# Redesigning a minibinder against phosphoenolpyruvate synthase

The target is bacterial phosphoenolpyruvate synthase.

Target sequence: MKLLLKGIPASVGKVSGKARVISLSKESNKLEFGEILVVKITDAQMFVDIMTKAKGLVTDLGGVTSHPAIVSRELGIPCVVATQKATNIIKTGMKIVVDGEKGEVYESD

Starting binder sequence: HEEEFLEYIFEAFEEKFREFREEARGLPPEEYEEAQVEAWEAMEEIRRAEVSRFREENGLEELPLSVQRQLAEIRAEFFDRMAEYVEELKAAQ

Nothing here was measured at the bench: both the structures and the outcomes are computed predictions.

## Variant 1: E44T+L65P+D80S

In the starting binder, E44 on helix 2 grazes target L75. On helix 3, L65 rests against target V12 and D80 forms a salt bridge with target K55.

Predicted binding is far weaker, and the variant cannot be placed reliably. Proline can strain a helix and serine gives up a charge pair, so either could be responsible. The starting design remains the running best.

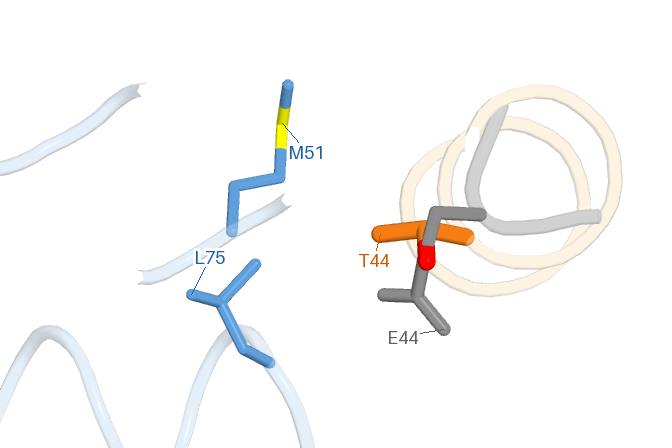
E44T beside target M51 and L75, with the old side chain in gray, the new one in orange and target residues in blue. Here and below, any dashes link polar atoms that lie close in one sampled model; the text goes by what most predictions agree on, which may be fewer bonds.

## Variant 2: R47L

Binder R47, on helix 2, hydrogen bonds to the backbone of target E74 and L75 and also packs against that leucine.

By the score, the variant is about level with the running best, and it is not carried forward. L47 keeps the packing without the hydrogen bonds, while the binder's contacts around target T52 rearrange. This suggests that a nonpolar contact can stand in for much of what the arginine offers.

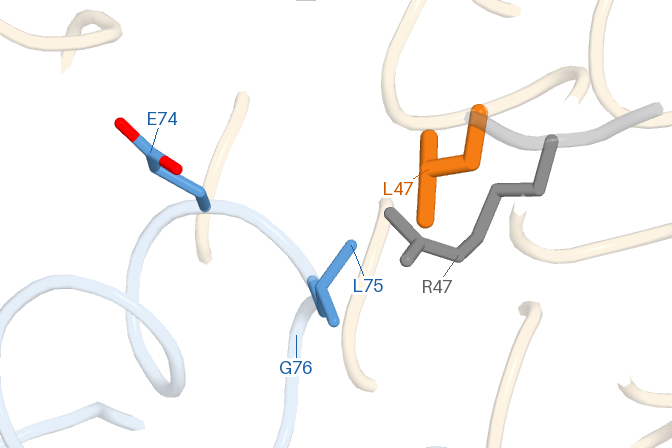
R47L with target E74, L75 and G76.

## Variant 3: R47A+M82R

The same arginine, bonded to target E74 and L75, now becomes alanine. M82 on binder helix 3 starts out just brushing target F33.

This pair is inferior by the score and is dropped. R82 packs against target F33, but A47 makes no lasting contact. Since leucine is tolerated there, alanine may simply be too short, although the new charge beside an aromatic ring could also matter.

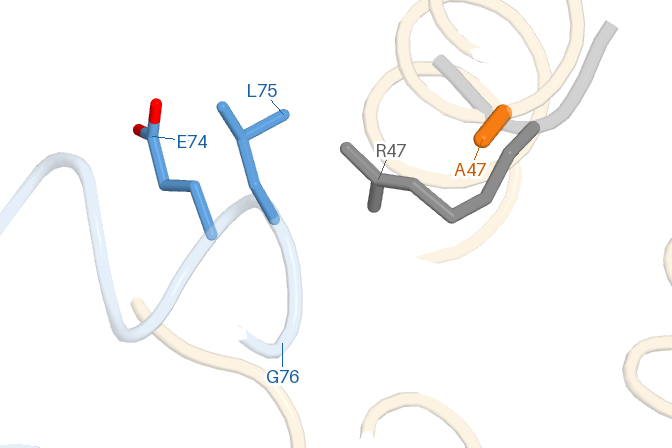
R47A next to target E74, L75 and G76.

## Variant 4: R47Y+R69Q

Two binder arginines change: R47, which holds the backbone of target E74 and L75, and R69 on helix 3, which touches target V12 and pairs with target E101.

The result is much weaker predicted binding, with no dependable pose. A rigid tyrosine may fit poorly where a flexible chain lay, and glutamine cannot preserve the salt bridge. Neither is kept.

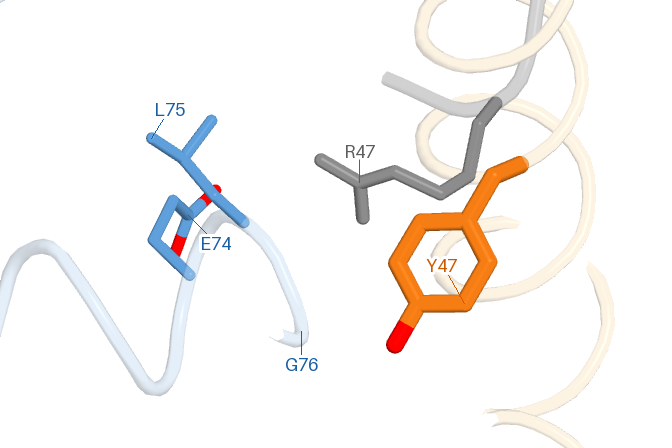
R47Y alongside target E74, L75 and G76.

## Variant 5: V37E+L65S

V37 on binder helix 2 has no regular partner on the target, while L65 leans on target V12.

Predicted binding is stronger, making this the running best. E37 reaches target F33, and S65 only skims target V12. Elsewhere, binder Q68 meets target R73 and binder A76 meets target K55. Glutamate's longer reach may help, but the two substitutions cannot be judged separately.

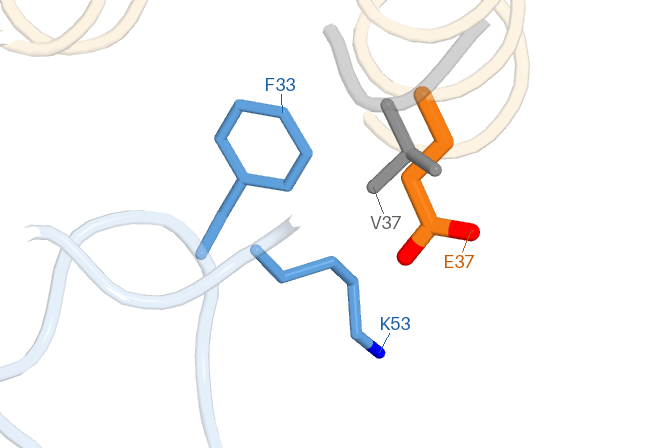
V37E with target F33 and K53.

## Variant 6: A42Y

Binder A42 sits on helix 2 and makes no sustained contact with the target.

The variant is far inferior by the score and is discarded. Y42 does not engage the target either, and the scattered contact shifts elsewhere do not explain so large a drop. One possibility is that the ring disturbs how the binder's own helices pack.

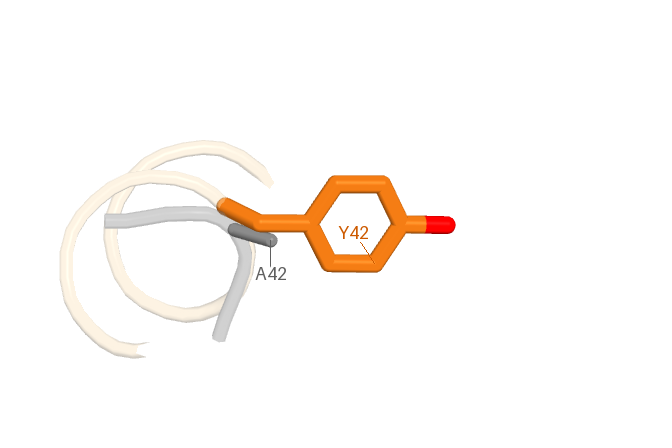
A42Y, with the old binder laid onto the new pose and no target residue near enough to draw.

## Variant 7: R48L+E62N+R75Q

R48 on binder helix 2 lightly touches target T52, and E62 in a binder loop pairs with target R73. On helix 3, R75 hydrogen bonds to the backbone of target T52, A54 and L75 while lying against target G76 and I77.

Predicted binding weakens sharply, no trustworthy pose emerges, and the running best stands. R75Q is a plausible culprit, since glutamine has less reach and fewer hydrogen bond donors than arginine. However, E62N also removes the charge needed for a salt bridge.

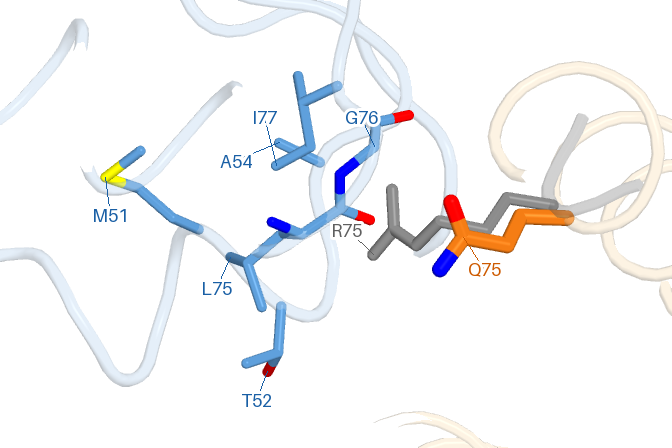
R75Q laid onto the earlier design's pose, among target M51, T52, A54, L75, G76 and I77.

## Variant 8: R75W+F79L

Along with the backbone-binding R75, this variant changes binder F79, a turn further along helix 3. Its ring covers target F33, G34, K53, A54 and K55.

The pair proves far inferior by the score and is rejected, with its position on the target uncertain. Tryptophan cannot reproduce arginine's fan of hydrogen bonds, which is a likely cause, though the leucine may contribute.

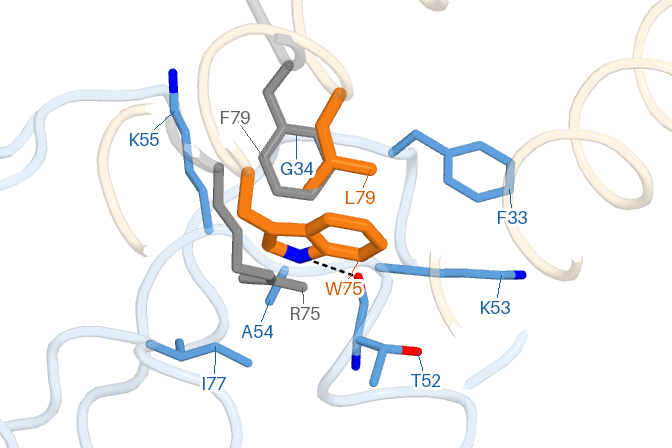
R75W and F79L with target residues including F33, T52, A54, K55 and I77.

## Variant 9: A76K

A76, on binder helix 3, tucks against target K55.

This one substitution makes predicted binding far weaker and leaves no credible pose, so alanine stays. A long, positive side chain probably both crowds the site and repels the target's lysine.

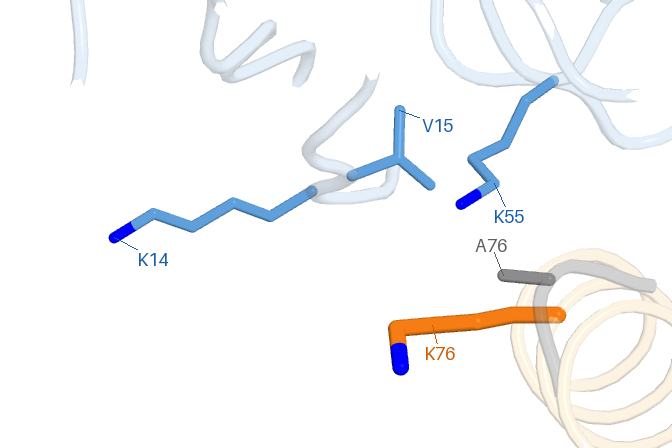
A76K near target K14, V15 and K55.

## Variant 10: F79I

Binder F79, which spans target F33, G34 and K53 through K55, now changes alone.

The variant is superior by the score and becomes the running best. I79 covers less ground, touching target F33 and K55, while binder R75 gains a hydrogen bond to the backbone of target M51. A more compact hydrophobic residue may let the helix settle better, so a wider footprint is not automatically an advantage.

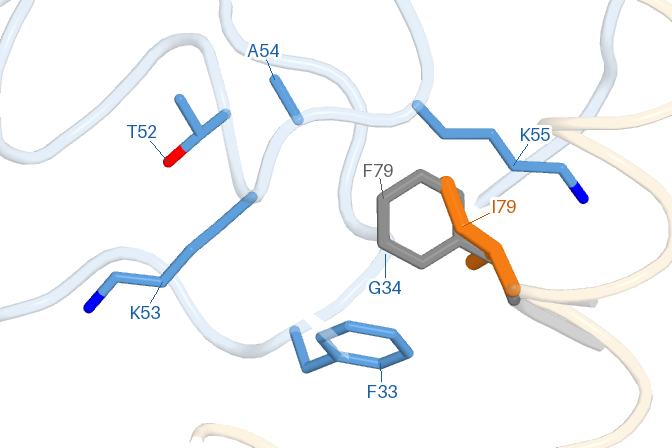
F79I against target F33, G34 and T52 through K55.

## Variant 11: Q68R+A83M

Both positions lie on binder helix 3. Q68 has only glancing contact with target V12 and R73, as does A83 with target F33.

Predicted binding strengthens, and both substitutions join the running best. M83 now packs against target F33 and G34, whereas R68 stays at the fringe. The contacts point toward methionine filling space beside the aromatic ring, but an effect of the added charge cannot be excluded.

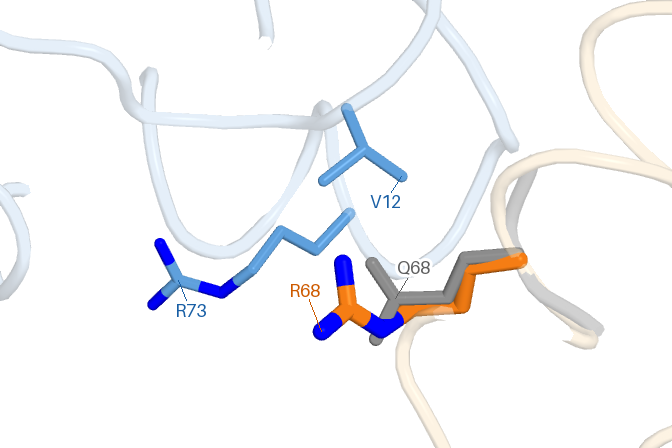
Q68R with target V12 and R73.

## Variant 12: E44N+V51K+S65L

On binder helix 2, E44 grazes target L75 and V51 has no stable contact. S65, which skims target V12, reverts to its original leucine.

This combination is superior by the score and takes over as the running best. K51 forms a salt bridge with target E74 and hydrogen bonds to its backbone. L65 again packs against target V12, and N44 brushes target T52. The new charge pair and the restored packing could both help, as might removing an acid near the target's glutamate.

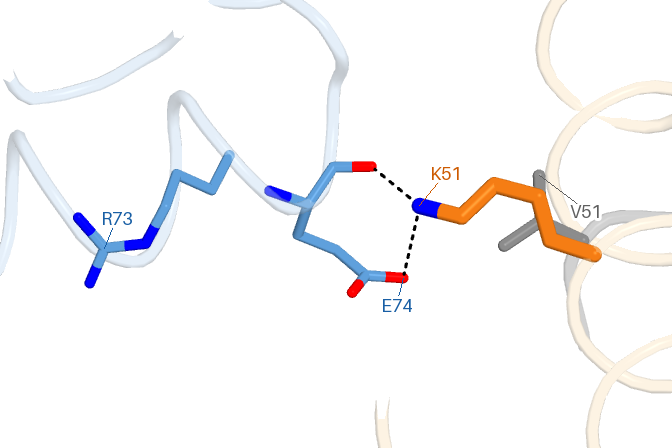
V51K beside target R73 and E74.

## Variant 13: E37M+R68I+R69S

In the running best, E37 only just reaches target K53, R68 sits loosely by target V12 and R73, and R69 forms its salt bridge with target E101.

Predicted binding is weaker, so the trio is set aside. M37 packs against target F33 and K53, and I68 meets target V12 as binder L65 loses that contact. S69 keeps a hydrogen bond to target E101. The extra nonpolar contact may not repay the lost charge pair.

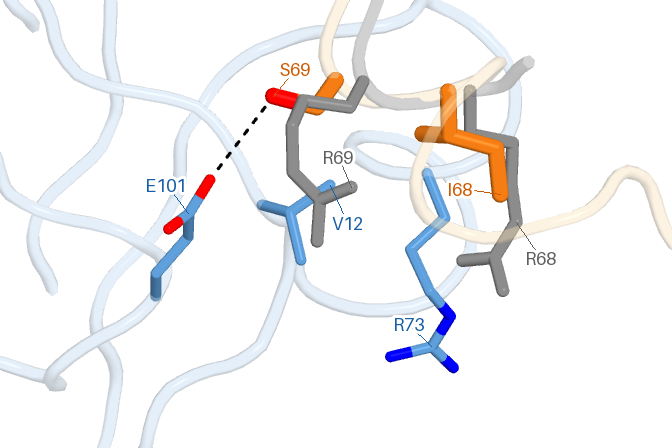
R68I and R69S with target V12, R73 and E101.

## Variant 14: R68F+I79H

Binder R68 is in marginal contact with target V12 and R73, while I79 nestles against target F33 and K55.

By the score this variant is far inferior, and it finds no convincing pose. Polar histidine may suit the nonpolar contact at 79 poorly, or phenylalanine may be too bulky at 68. The running best is unchanged.

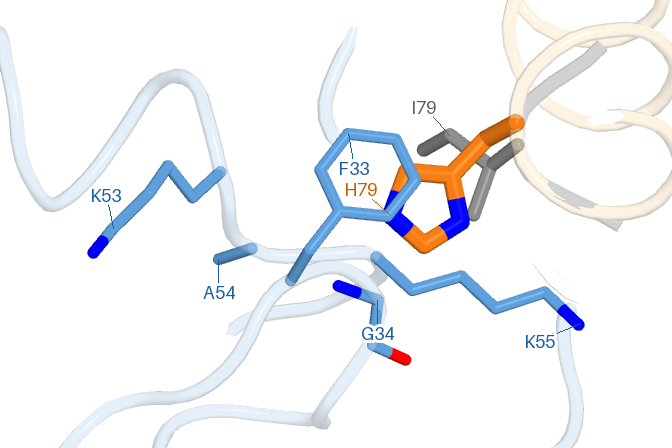
I79H laid onto the earlier design's pose, near target F33, G34, K53, A54 and K55.

## Variant 15: A24V+E34A

Neither A24 on binder helix 1 nor E34 on helix 2 is in steady contact with the target.

Predicted binding is essentially unchanged, and the substitutions are not adopted. The new residues also stay clear of the target, presumably at positions that can absorb modest changes.

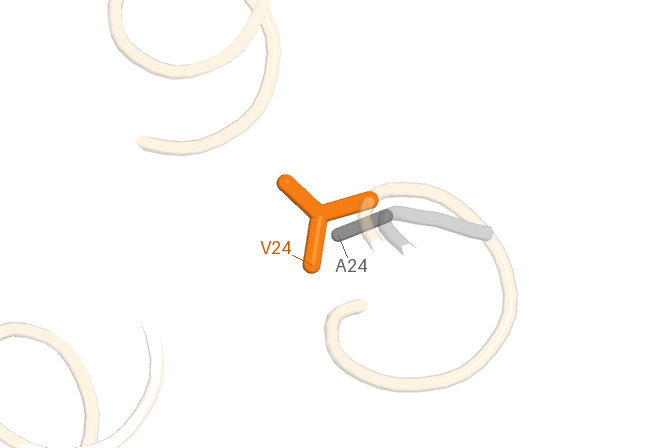
A24V, with no target residue close enough to show.

## Variant 16: A72K+R75Y

A72 on binder helix 3 lightly touches target V12, G13 and G76. Nearby, R75 bonds to the backbone of target T52, A54 and L75 and rests on target I77.

The variant comes out far inferior by the score and is dropped. K72 hydrogen bonds to target S11 and the V12 backbone, and packs against target G76 and I77. Y75 merely lies against target G76, and binder K51 loses its salt bridge. The lysine's new contacts apparently cannot make up for the arginine's lost network.

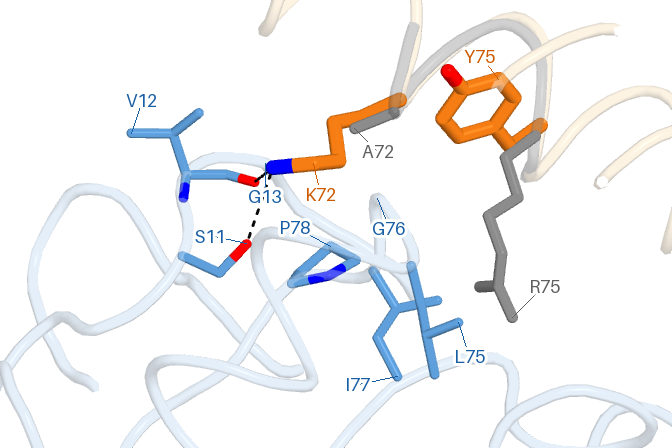
A72K and R75Y among target S11 through G13 and L75 through P78.

## Variant 17: L65M+A72L+R75Q

These substitutions all fall on binder helix 3. L65 contacts target V12, A72 sits close to target V12, G13 and G76, and R75 holds the target backbone.

Predicted binding is much weaker, with no reliable placement, and the running best holds. Losing the arginine's hydrogen bonds is again a likely reason, perhaps compounded by crowding at position 72.

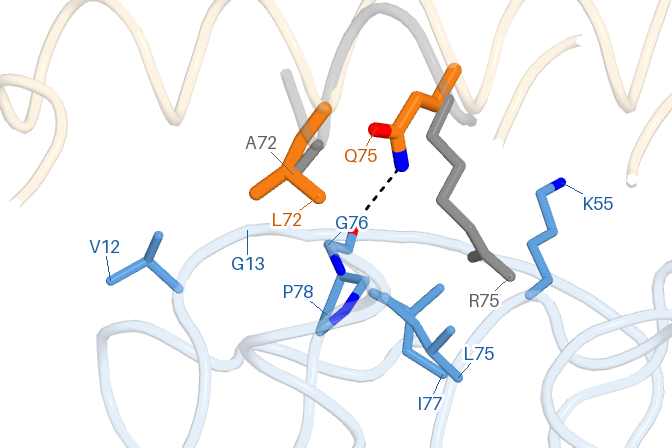
A72L and R75Q with target residues including V12, G13, L75, G76 and I77.

## The final design: V37E+E44N+V51K+Q68R+F79I+A83M

The best design overall is variant 12. Its predicted binding is far stronger than that of the starting binder, and its interface is modelled with confidence.

Final binder sequence: HEEEFLEYIFEAFEEKFREFREEARGLPPEEYEEAQEEAWEAMNEIRRAEKSRFREENGLEELPLSVRRQLAEIRAEFIDRMMEYVEELKAAQ

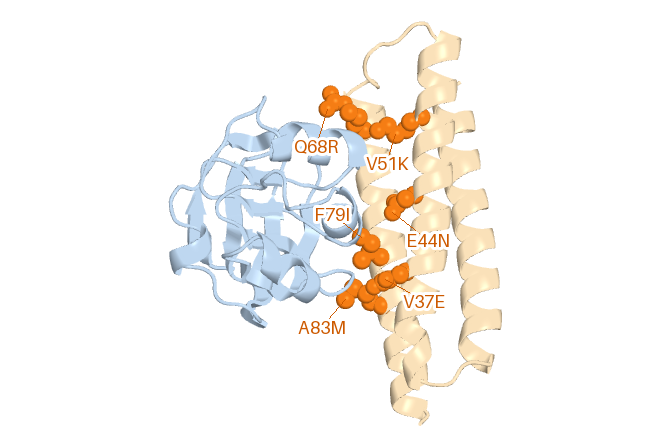
The final complex, with the target in pale blue, the binder in pale orange and side chains that differ from the start as orange spheres.

## What this target wants from a binder

The predictions favor arginine at binder position 75, where it can donate hydrogen bonds to the backbone of target T52, A54 and L75. Every variant that replaces it is far inferior by the score, although each also carries other substitutions.

Around target F33, they favor a largely hydrophobic cluster of binder W40, I79, M82 and M83, joined by Q36. Isoleucine over phenylalanine at 79 is the only gain traced to a single substitution. Binder L65 adds nonpolar packing against target V12, though serine there appears in an improved variant too.

Complementary charges complete the modelled interface: binder K51 and R55 pair with target E74, binder R69 with target E101, and binder D80 with target K55. Position 47 accepts either arginine or leucine against target L75.

The clearest things to avoid are lysine at binder position 76, facing target K55, and tyrosine at 42, even though it makes no steady target contact. Alanine is preferred at both. With less certainty, because these changes come in combinations, the predictions also disfavor proline at 65, histidine at 79, large side chains at 72 and giving up the positive charge at 69.